Minibinder substitutions against a GNAT family acetyltransferase

The target is an acetyltransferase (GNAT) family protein from Lachnospiraceae.

Target sequence: MRVVLKPVERDDITDKVMARFEQPQTTYYFITNGDEEVGVIRIVDKKDGSRKRISPIWVMSEYRNKGYARQAILEAERVYGANDWCLETILQEKGNLHLYESLGYHQTGRIDKINDRMDIVYYEKD

Starting minibinder: MSSAYRDVKRAFAAANGIDPDDLPDDEEALRELARFLGFPPGEDFDVEDLEEFIALLDRIEDKR

A model of the two together, with the target as the first chain:
């Protein structure tokens, strides 16, 4: 498995989202393995001392549980540096918590309720 | 409804223990879906960001 982050190009998006796509601090990538594109990751890097952000990452259901999300995040860290990241996920999605904690992320302690079944949990990596 | 949007909605519905066919599709429901996906809460989020992300996922589906 050789996961590569392929920058999204103008041909890949519709006209209605073009202005948003060209924000300088935000970059979208296809998560790729060879000829297969398996998901998308959005990375925000303001380059102002604030943490870089993964917001969001989604691997399509037929490609889940094969290590693609893990490898995409590792590749993002290789490209952007391994320090000073943040993200949010759902506390009840235990597989996601395990993933991020195994990559060195820690919970900040902030938890926001969405509904009776879902809470937003905040993660950072130093 | 795009197949990427259906994929995301099914995961969201499963997390909430409801039938995906019963999910509303108004703006508030889209914001909850965005939070489920991991978009930042509050003022840093715009519904257009969700639409952009879904459109990119649909490009994957179109290439198959």
């Amino acid at each position: 498995m050789r996961v590569v982050l392929k920058p999204v190009e103008r041909d890949d998006i519709t006209d209605k989202v073009m202005a948003r796509f060209e924000q300088p601090q935000t970059t979208y990538y296809f998560i790729t393995n060879g000829d297969e594109e398996v998901g998308v990751i959005r990375i925000v890097d303001k380059k102002d001392g604030s943490r870089k952000r993964i917001s969001p990452i989604w691997v399509m259901s037929e490609y889940r549980n094969k290590g693609y999300a893990r490898q995409a995040i590792l590749e993002a860290e290789r490209v952007y540096g391994a320090n000073d990241w943040c993200l949010e996920t759902i506390l009840q999605e235990k597989g996601n918590l395990h993933l991020y904690e195994s990559l060195g992320y820690h919970q900040t302690g902030r938890i926001d309720k969405i509904n009776d079944r879902m809470d937003i949990v905040y993660y950072e990596k130093d | 409804m795009s197949s990427a949007y259906r994929d995301v909605k099914r995961a969201f519905a499963a997390a909430n223990g409801i039938d995906p066919d019963d999910l509303p599709d108004d703006e508030e429901a889209l914001r909850e879906l965005a939070r489920f996906l991991g978009f930042p809460p509050g003022e840093d989020f715009d519904v257009e960001d969700l639409e952009e992300f879904i459109a990119l996922l649909d490009r994957i589906e179109d290439k198959r």

All structures and binding effects described here are inferred by computation, and none has been measured.

Design 1. With p.Phe36Leu and p.Arg59Glu, the binder ranks far worse than the starting baseline, and no reliable complex is predicted. Originally, Phe36 in helix 2 lies against target Trp58, Glu93 and Met118, while Arg59 in helix 3 forms a salt bridge with target Asp12 and hydrogen bonds to the nearby backbone. Leucine offers less surface, and glutamate would face a like charge, so either could be responsible.

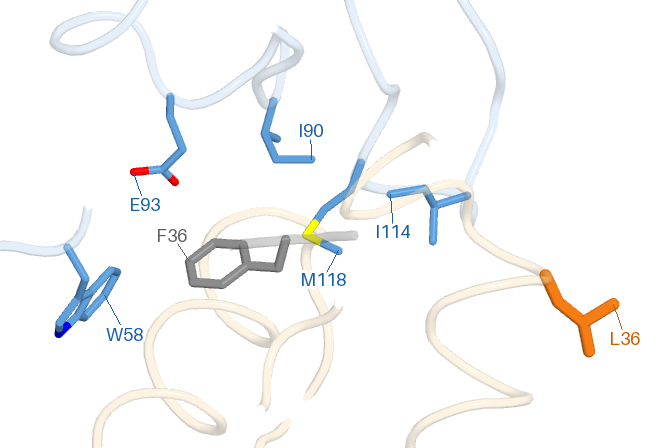
p.Phe36Leu is overlaid on the baseline pose near target Trp58, Glu93 and Met118, with the old side chain gray, the new one orange and target residues blue. The close-ups each come from a single predicted structure, whose polar contacts are dashed; the text goes by what most predictions agree on, which may be fewer bonds.

Design 2. The pair p.Ile18Val and p.Glu32Asp ranks better and becomes the baseline. Binder loop position 18 has no steady target contact with either residue. In helix 2, Glu32 rests against target Ile114, whereas the shorter Asp32 only grazes Ile114 and Met118. Drawing a charge back from nonpolar surface may help, but the contacts offer no clear explanation.

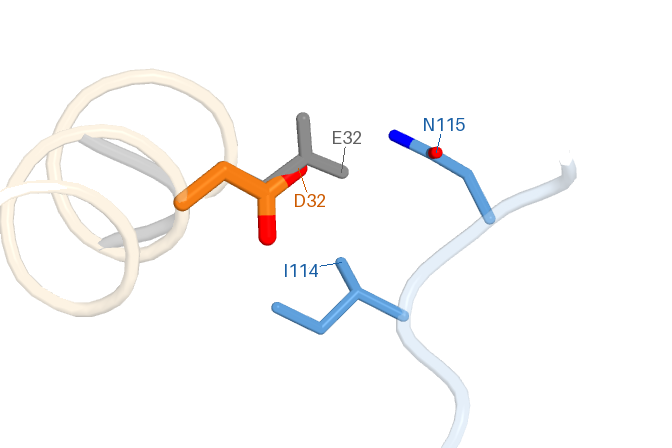
p.Glu32Asp is shown with target Ile114 and Asn115.

Design 3. Adding p.Val8Ile and p.Lys63Arg outperforms the baseline in silico, and both are carried forward. Ile8 in helix 1 meets target Trp58, as valine does. In helix 3, Arg63 keeps lysine's salt bridge to target Glu37, adds one to Asp12 and lies against Phe30, though the like-charged Lys6 remains close. Its broad guanidinium group plausibly suits this acidic and aromatic patch, although Ile8 may contribute. Elsewhere, binder Leu37 gains contact with target Pro56 and binder Phe53 with target Ile57, while binder Phe36 leaves Trp58.

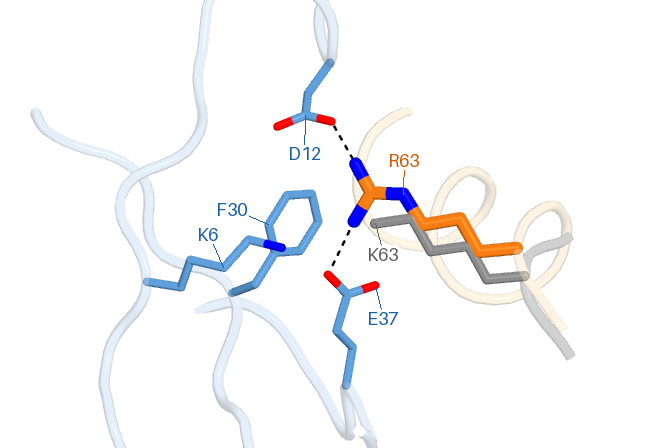
p.Lys63Arg is shown with target Lys6, Asp12, Phe30 and Glu37.

Design 4. Combining p.Phe12Tyr with p.Glu51Asp leaves the ranking about level, so the baseline stays. Tyr12 in helix 1 preserves the ring's contact with target Met118, and position 51 in helix 3 makes no steady contact before or after. Binder Asp7 loses its hydrogen bond to the backbone of target Ser61 and sits near the like-charged Glu62, while binder Arg64 loses its bond to target Tyr63, all at little apparent cost.

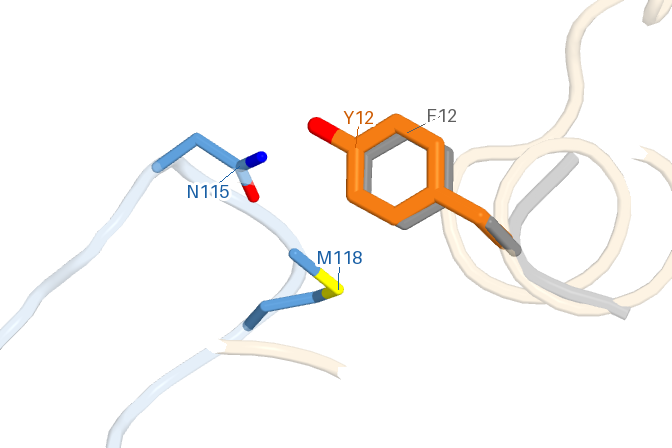
p.Phe12Tyr is shown with target Asn115 and Met118.

Design 5. A binder carrying p.Asn16Leu and p.Phe36Tyr underperforms by a wide margin in silico and cannot be placed with confidence. In the baseline, Asn16 in helix 1 hydrogen bonds to target Asn115, makes a backbone hydrogen bond to Arg117 and touches Met118. Leucine cannot form side-chain hydrogen bonds. Tyrosine adds a hydroxyl where binder Phe36 fits against target Glu93 and Met118, possibly crowding the site. The effects cannot be separated.

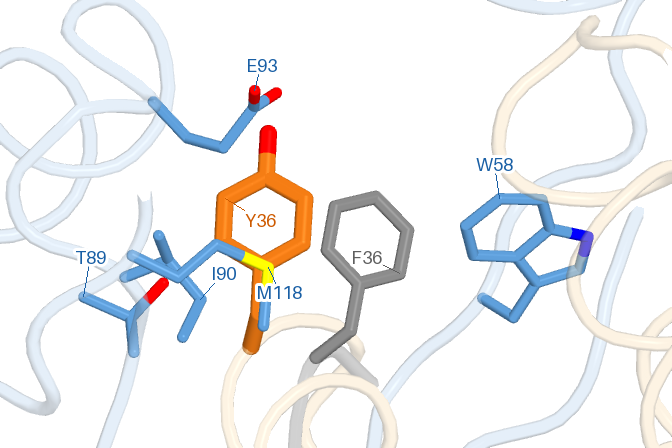
p.Phe36Tyr is overlaid on the baseline pose among target Trp58, Ile90, Glu93 and Met118.

Design 6. Pairing p.Asn16Leu with p.Arg35Phe ranks far worse, with no dependable binding pose. The baseline's Arg35 in helix 2 lies along target Ile114 and Ile120, a nonpolar surface that might accept phenylalanine, though a rigid ring may fit less well than a flexible chain. The recurrence of Leu16 casts suspicion on the loss of asparagine's hydrogen bonding, without proving it the cause.

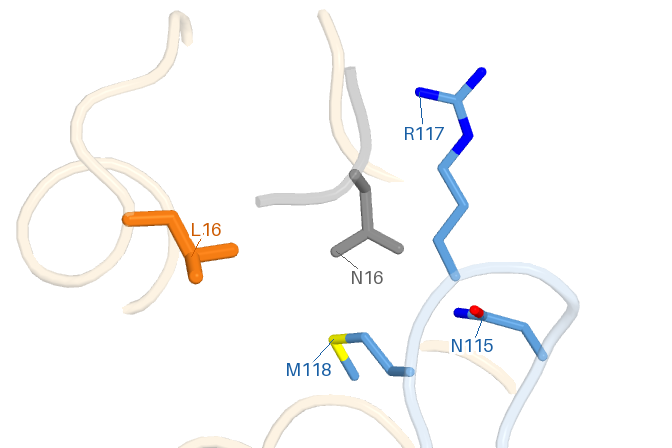
p.Asn16Leu is overlaid on the baseline pose beside target Asn115, Arg117 and Met118.

Design 7. Substitutions p.Phe39Val and p.Glu48Gln rank about even with the baseline and are not kept. In the binder's loop, Phe39 contacts target Arg42 and Pro56, whereas valine only brushes Arg53, Ser55, Pro56 and Ile120, and neighboring binder Gly38 loses its backbone hydrogen bond to Ser55. Position 48 in helix 3 stays marginal to target Arg20. New contacts from binder Ala4 and Asp7 around target Met60 may compensate, or the ring may simply be dispensable.

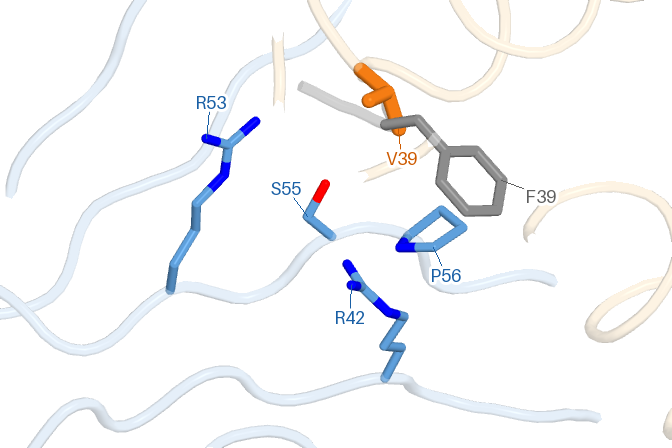
p.Phe39Val is shown with target Arg42, Arg53, Ser55 and Pro56.

Design 8. Together, p.Asp7Ser and p.Asp46Glu rank far below the baseline. Asp7 in helix 1 hydrogen bonds to target Ser61 and forms a salt bridge with target Arg64, and loop residue Asp46 pairs with target Arg20. Neither replacement holds a steady contact. Binder Asn16 and Phe36 also part from target Met118, and binder Leu57 from target Gly39, although Phe36 gains target Ile90. Short, neutral serine cannot replace a salt bridge, and these wider changes suggest a loosened fit.

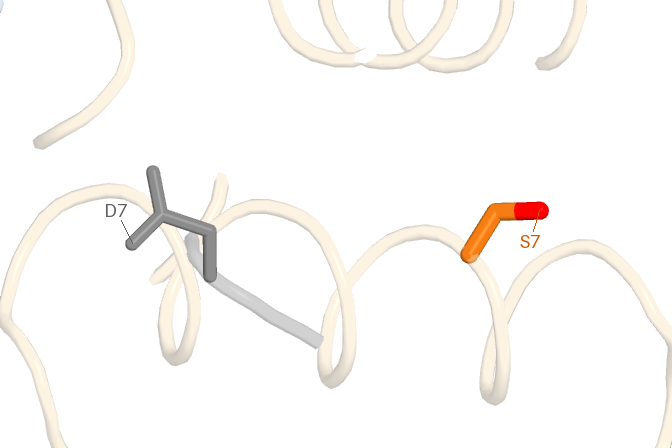
p.Asp7Ser is shown with the old binder overlaid on the new pose and no target residue near enough to draw.

Design 9. With p.Asn16Ser and p.Arg64Gln, the design underperforms heavily in silico, and its position on the target is uncertain. Serine is polar but may be too short to bond to target Asn115 as asparagine does. The binder's terminal Arg64 forms a salt bridge with target Glu62 and both touches and hydrogen bonds to Tyr63, and glutamine removes its charge. Either loss could matter.

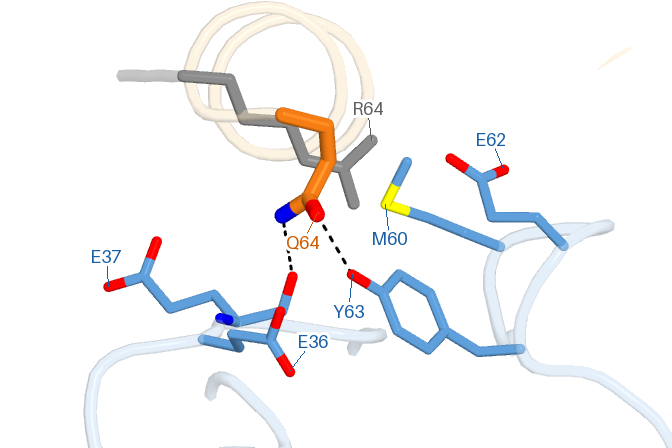
p.Arg64Gln is shown with target Glu37, Met60, Glu62 and Tyr63.

Design 10. Introducing p.Asp32Trp and p.Pro40Tyr ranks worse. Trp32 lies against target Ile114 and Met118, which aspartate only skims. In the binder's loop, Pro40 touches target Ser55, while Tyr40 reaches Arg53 and Glu88 and makes a backbone hydrogen bond to Ser55. These added contacts do not explain the decline. Losing proline's restraint on the loop is one possible cause.

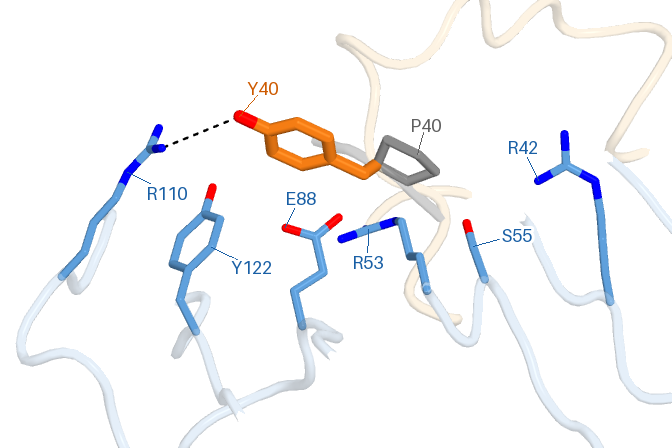
p.Pro40Tyr is shown with target Arg42, Arg53, Ser55 and Glu88.

Design 11. The combination of p.Ala11Val and p.Asp49Thr ranks far worse and yields no trustworthy complex. Ala11 in helix 1 sits against target Trp58, where a branched side chain may be too bulky, and valine also favors helices less. Asp49 in helix 3 forms salt bridges with target Arg20 and Arg42, which neutral threonine cannot maintain. Both are plausible causes.

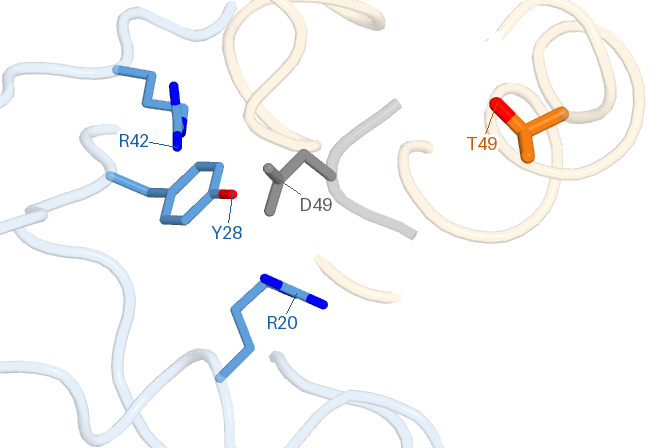
p.Asp49Thr is overlaid on the baseline pose near target Arg20, Tyr28 and Arg42.

Design 12. For p.Phe12Tyr with p.Asp46Asn, the ranking is essentially unchanged, and the baseline stands. Tyr12 again keeps the contact with target Met118. Asn46 gives up aspartate's salt bridge to target Arg20 and makes no steady contact. That bridge therefore seems expendable, which points toward Ser7 as the larger problem in design 8, though Glu46 is not cleared.

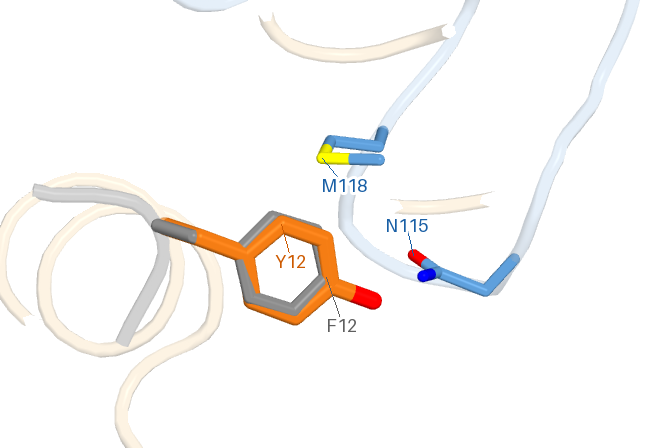
p.Phe12Tyr is shown beside target Asn115 and Met118.

Design 13. Making p.Leu56Phe and p.Leu57Ala in helix 3 ranks far worse. Binder Leu56 nestles among target Val8, Tyr28, Phe30 and Val40, and phenylalanine trades the Phe30 contact for Ile13 and Val17. Binder Leu57 covers target Gly39, Val40 and Trp58, while alanine scarcely reaches Val40. The larger ring apparently fails to make up for the space left next door, and may itself fit poorly.

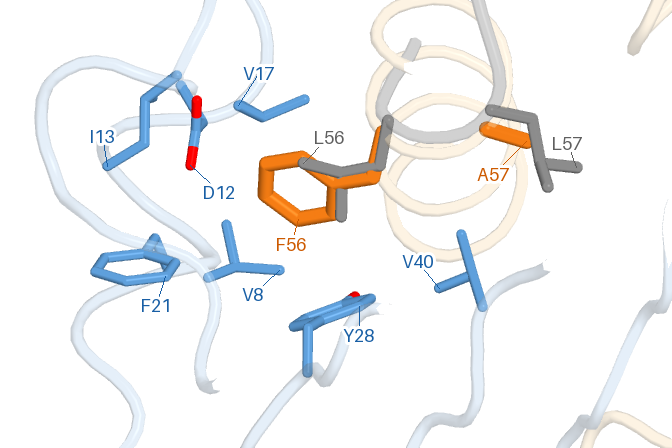
p.Leu56Phe and p.Leu57Ala are shown with target Val8, Ile13, Val17, Tyr28 and Val40.

Design 14. A variant with p.Ala11Trp and p.Gly17Asp underperforms sharply in silico. Trp11 keeps alanine's contact with target Trp58 and extends to target Arg64, while loop residue Asp17 loses glycine's faint contact with target Arg117. Binder Asp7 loses its hydrogen bonds to target Ser61, and binder Asn16 its bond to target Asn115. The bulky ring may pry helix 1 away, or the loop may need glycine's flexibility.

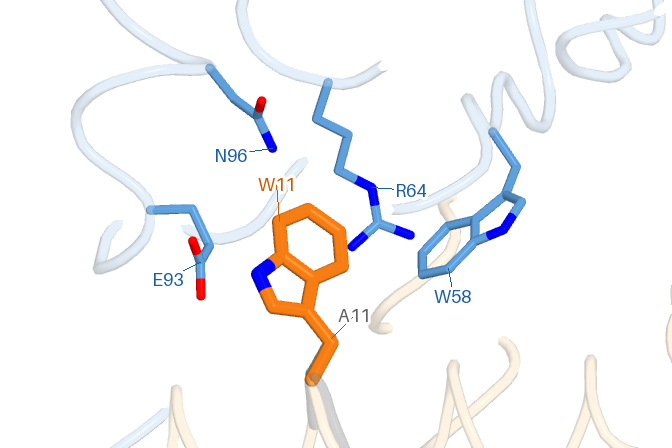
p.Ala11Trp is shown with target Trp58, Arg64, Glu93 and Asn96.

Design 15. Substitutions p.Asp46Glu and p.Leu56Arg rank far worse, with no convincing bound arrangement. Arginine would bring a charge into the largely nonpolar patch of target Val8, Tyr28, Phe30 and Val40 that leucine occupies. This seems a likelier cause than disturbing the salt bridge from binder Asp46 to target Arg20, which design 12 does without, but it is not isolated.

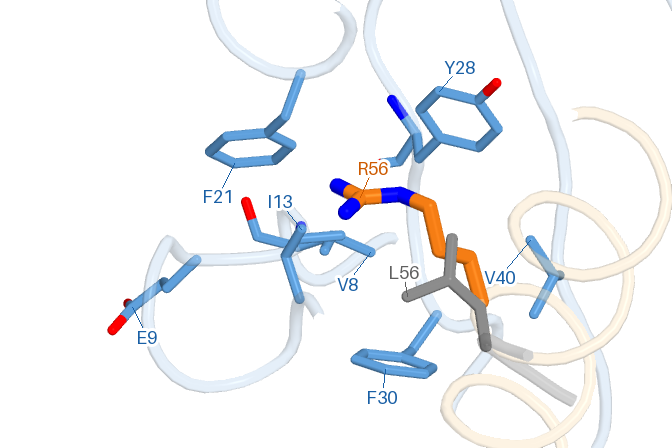
p.Leu56Arg is overlaid on the baseline pose among target Val8, Tyr28, Phe30 and Val40.

Design 16. With p.Phe36Asp and p.Leu37Phe in helix 2, the binder ranks far worse and has no credible predicted placement. Aspartate removes the ring lying against target Met118 and would put a negative charge near target Glu93. Phenylalanine adds bulk where binder Leu37 fits against target Pro56 and Trp58. Repulsion, lost packing and crowding could all contribute.

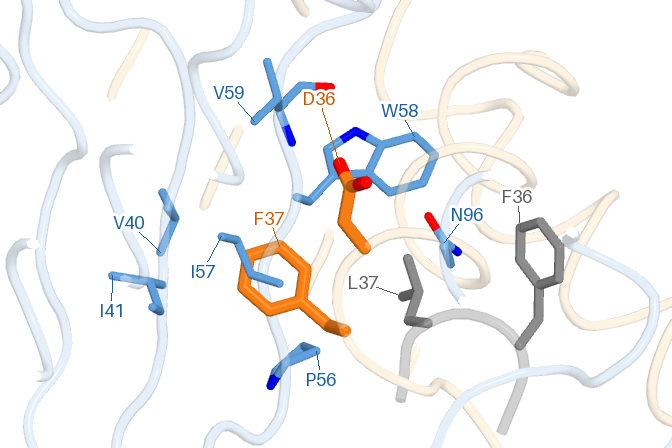
p.Leu37Phe and p.Phe36Asp are overlaid on the baseline pose near target Val40, Pro56, Ile57 and Trp58.

Design 17. The pair p.Leu56Ile and p.Leu57His underperforms badly in silico. Ile56 retains target Tyr28 and Val40 but loses Val8 and Phe30, and the more polar His57 retains only target Trp58. The binder shifts, separating its Asn16 from target Met118 and its Glu61 from target Met60, and breaking the backbone hydrogen bond from its Gly38 to target Ser55. Leucine's shape, as well as its hydrophobicity, may matter here.

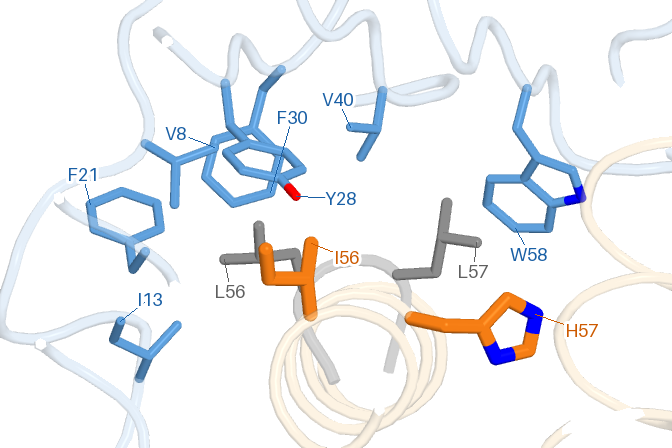
p.Leu56Ile and p.Leu57His are shown with target Val8, Tyr28, Phe30, Val40 and Trp58.

Design 3 is the best overall. It carries p.Val8Ile, p.Ile18Val, p.Glu32Asp and p.Lys63Arg, ranks far better than the starting binder and has a confidently predicted interface.

Final sequence: MSSAYRDIKRAFAAANGVDPDDLPDDEEALRDLARFLGFPPGEDFDVEDLEEFIALLDRIEDRR

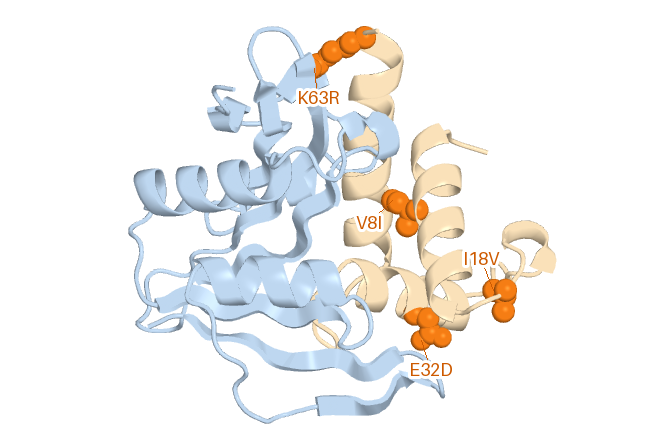
The final complex has the target in pale blue, the binder in pale orange and the side chains that differ from the start as orange spheres.

The predictions favor a closely fitted nonpolar core. Binder Ile8, Ala11, Leu37, Phe53 and Leu57 surround target Trp58, while Phe53, Leu56, Leu57 and Ile60 cover the strand surface around target Tyr28, Phe30 and Val40. The better-ranked designs keep a small residue at binder position 11, leucines at 37, 56 and 57, and phenylalanine at 36 against target Met118. Phe53 and Ile60 are never varied, so their role rests on contacts alone.

Around that core, the predictions favor complementary polar groups: binder Asp7 for target Ser61 and Arg64, Asn16 for target Asn115, Asp49 for target Arg20 and Arg42, and arginines at 59, 63 and 64 for target Asp12, Glu37 and Glu62. Binder positions 12, 39, 46, 48 and 51 appear more forgiving, accepting tyrosine, valine, asparagine, glutamine and aspartate respectively, with no clear gain.

The modelled results argue against putting charge into the core, resizing its side chains, removing the polar anchors or adding aromatic bulk merely to increase contact. Because the substitutions all come in pairs, each single-position preference remains an inference.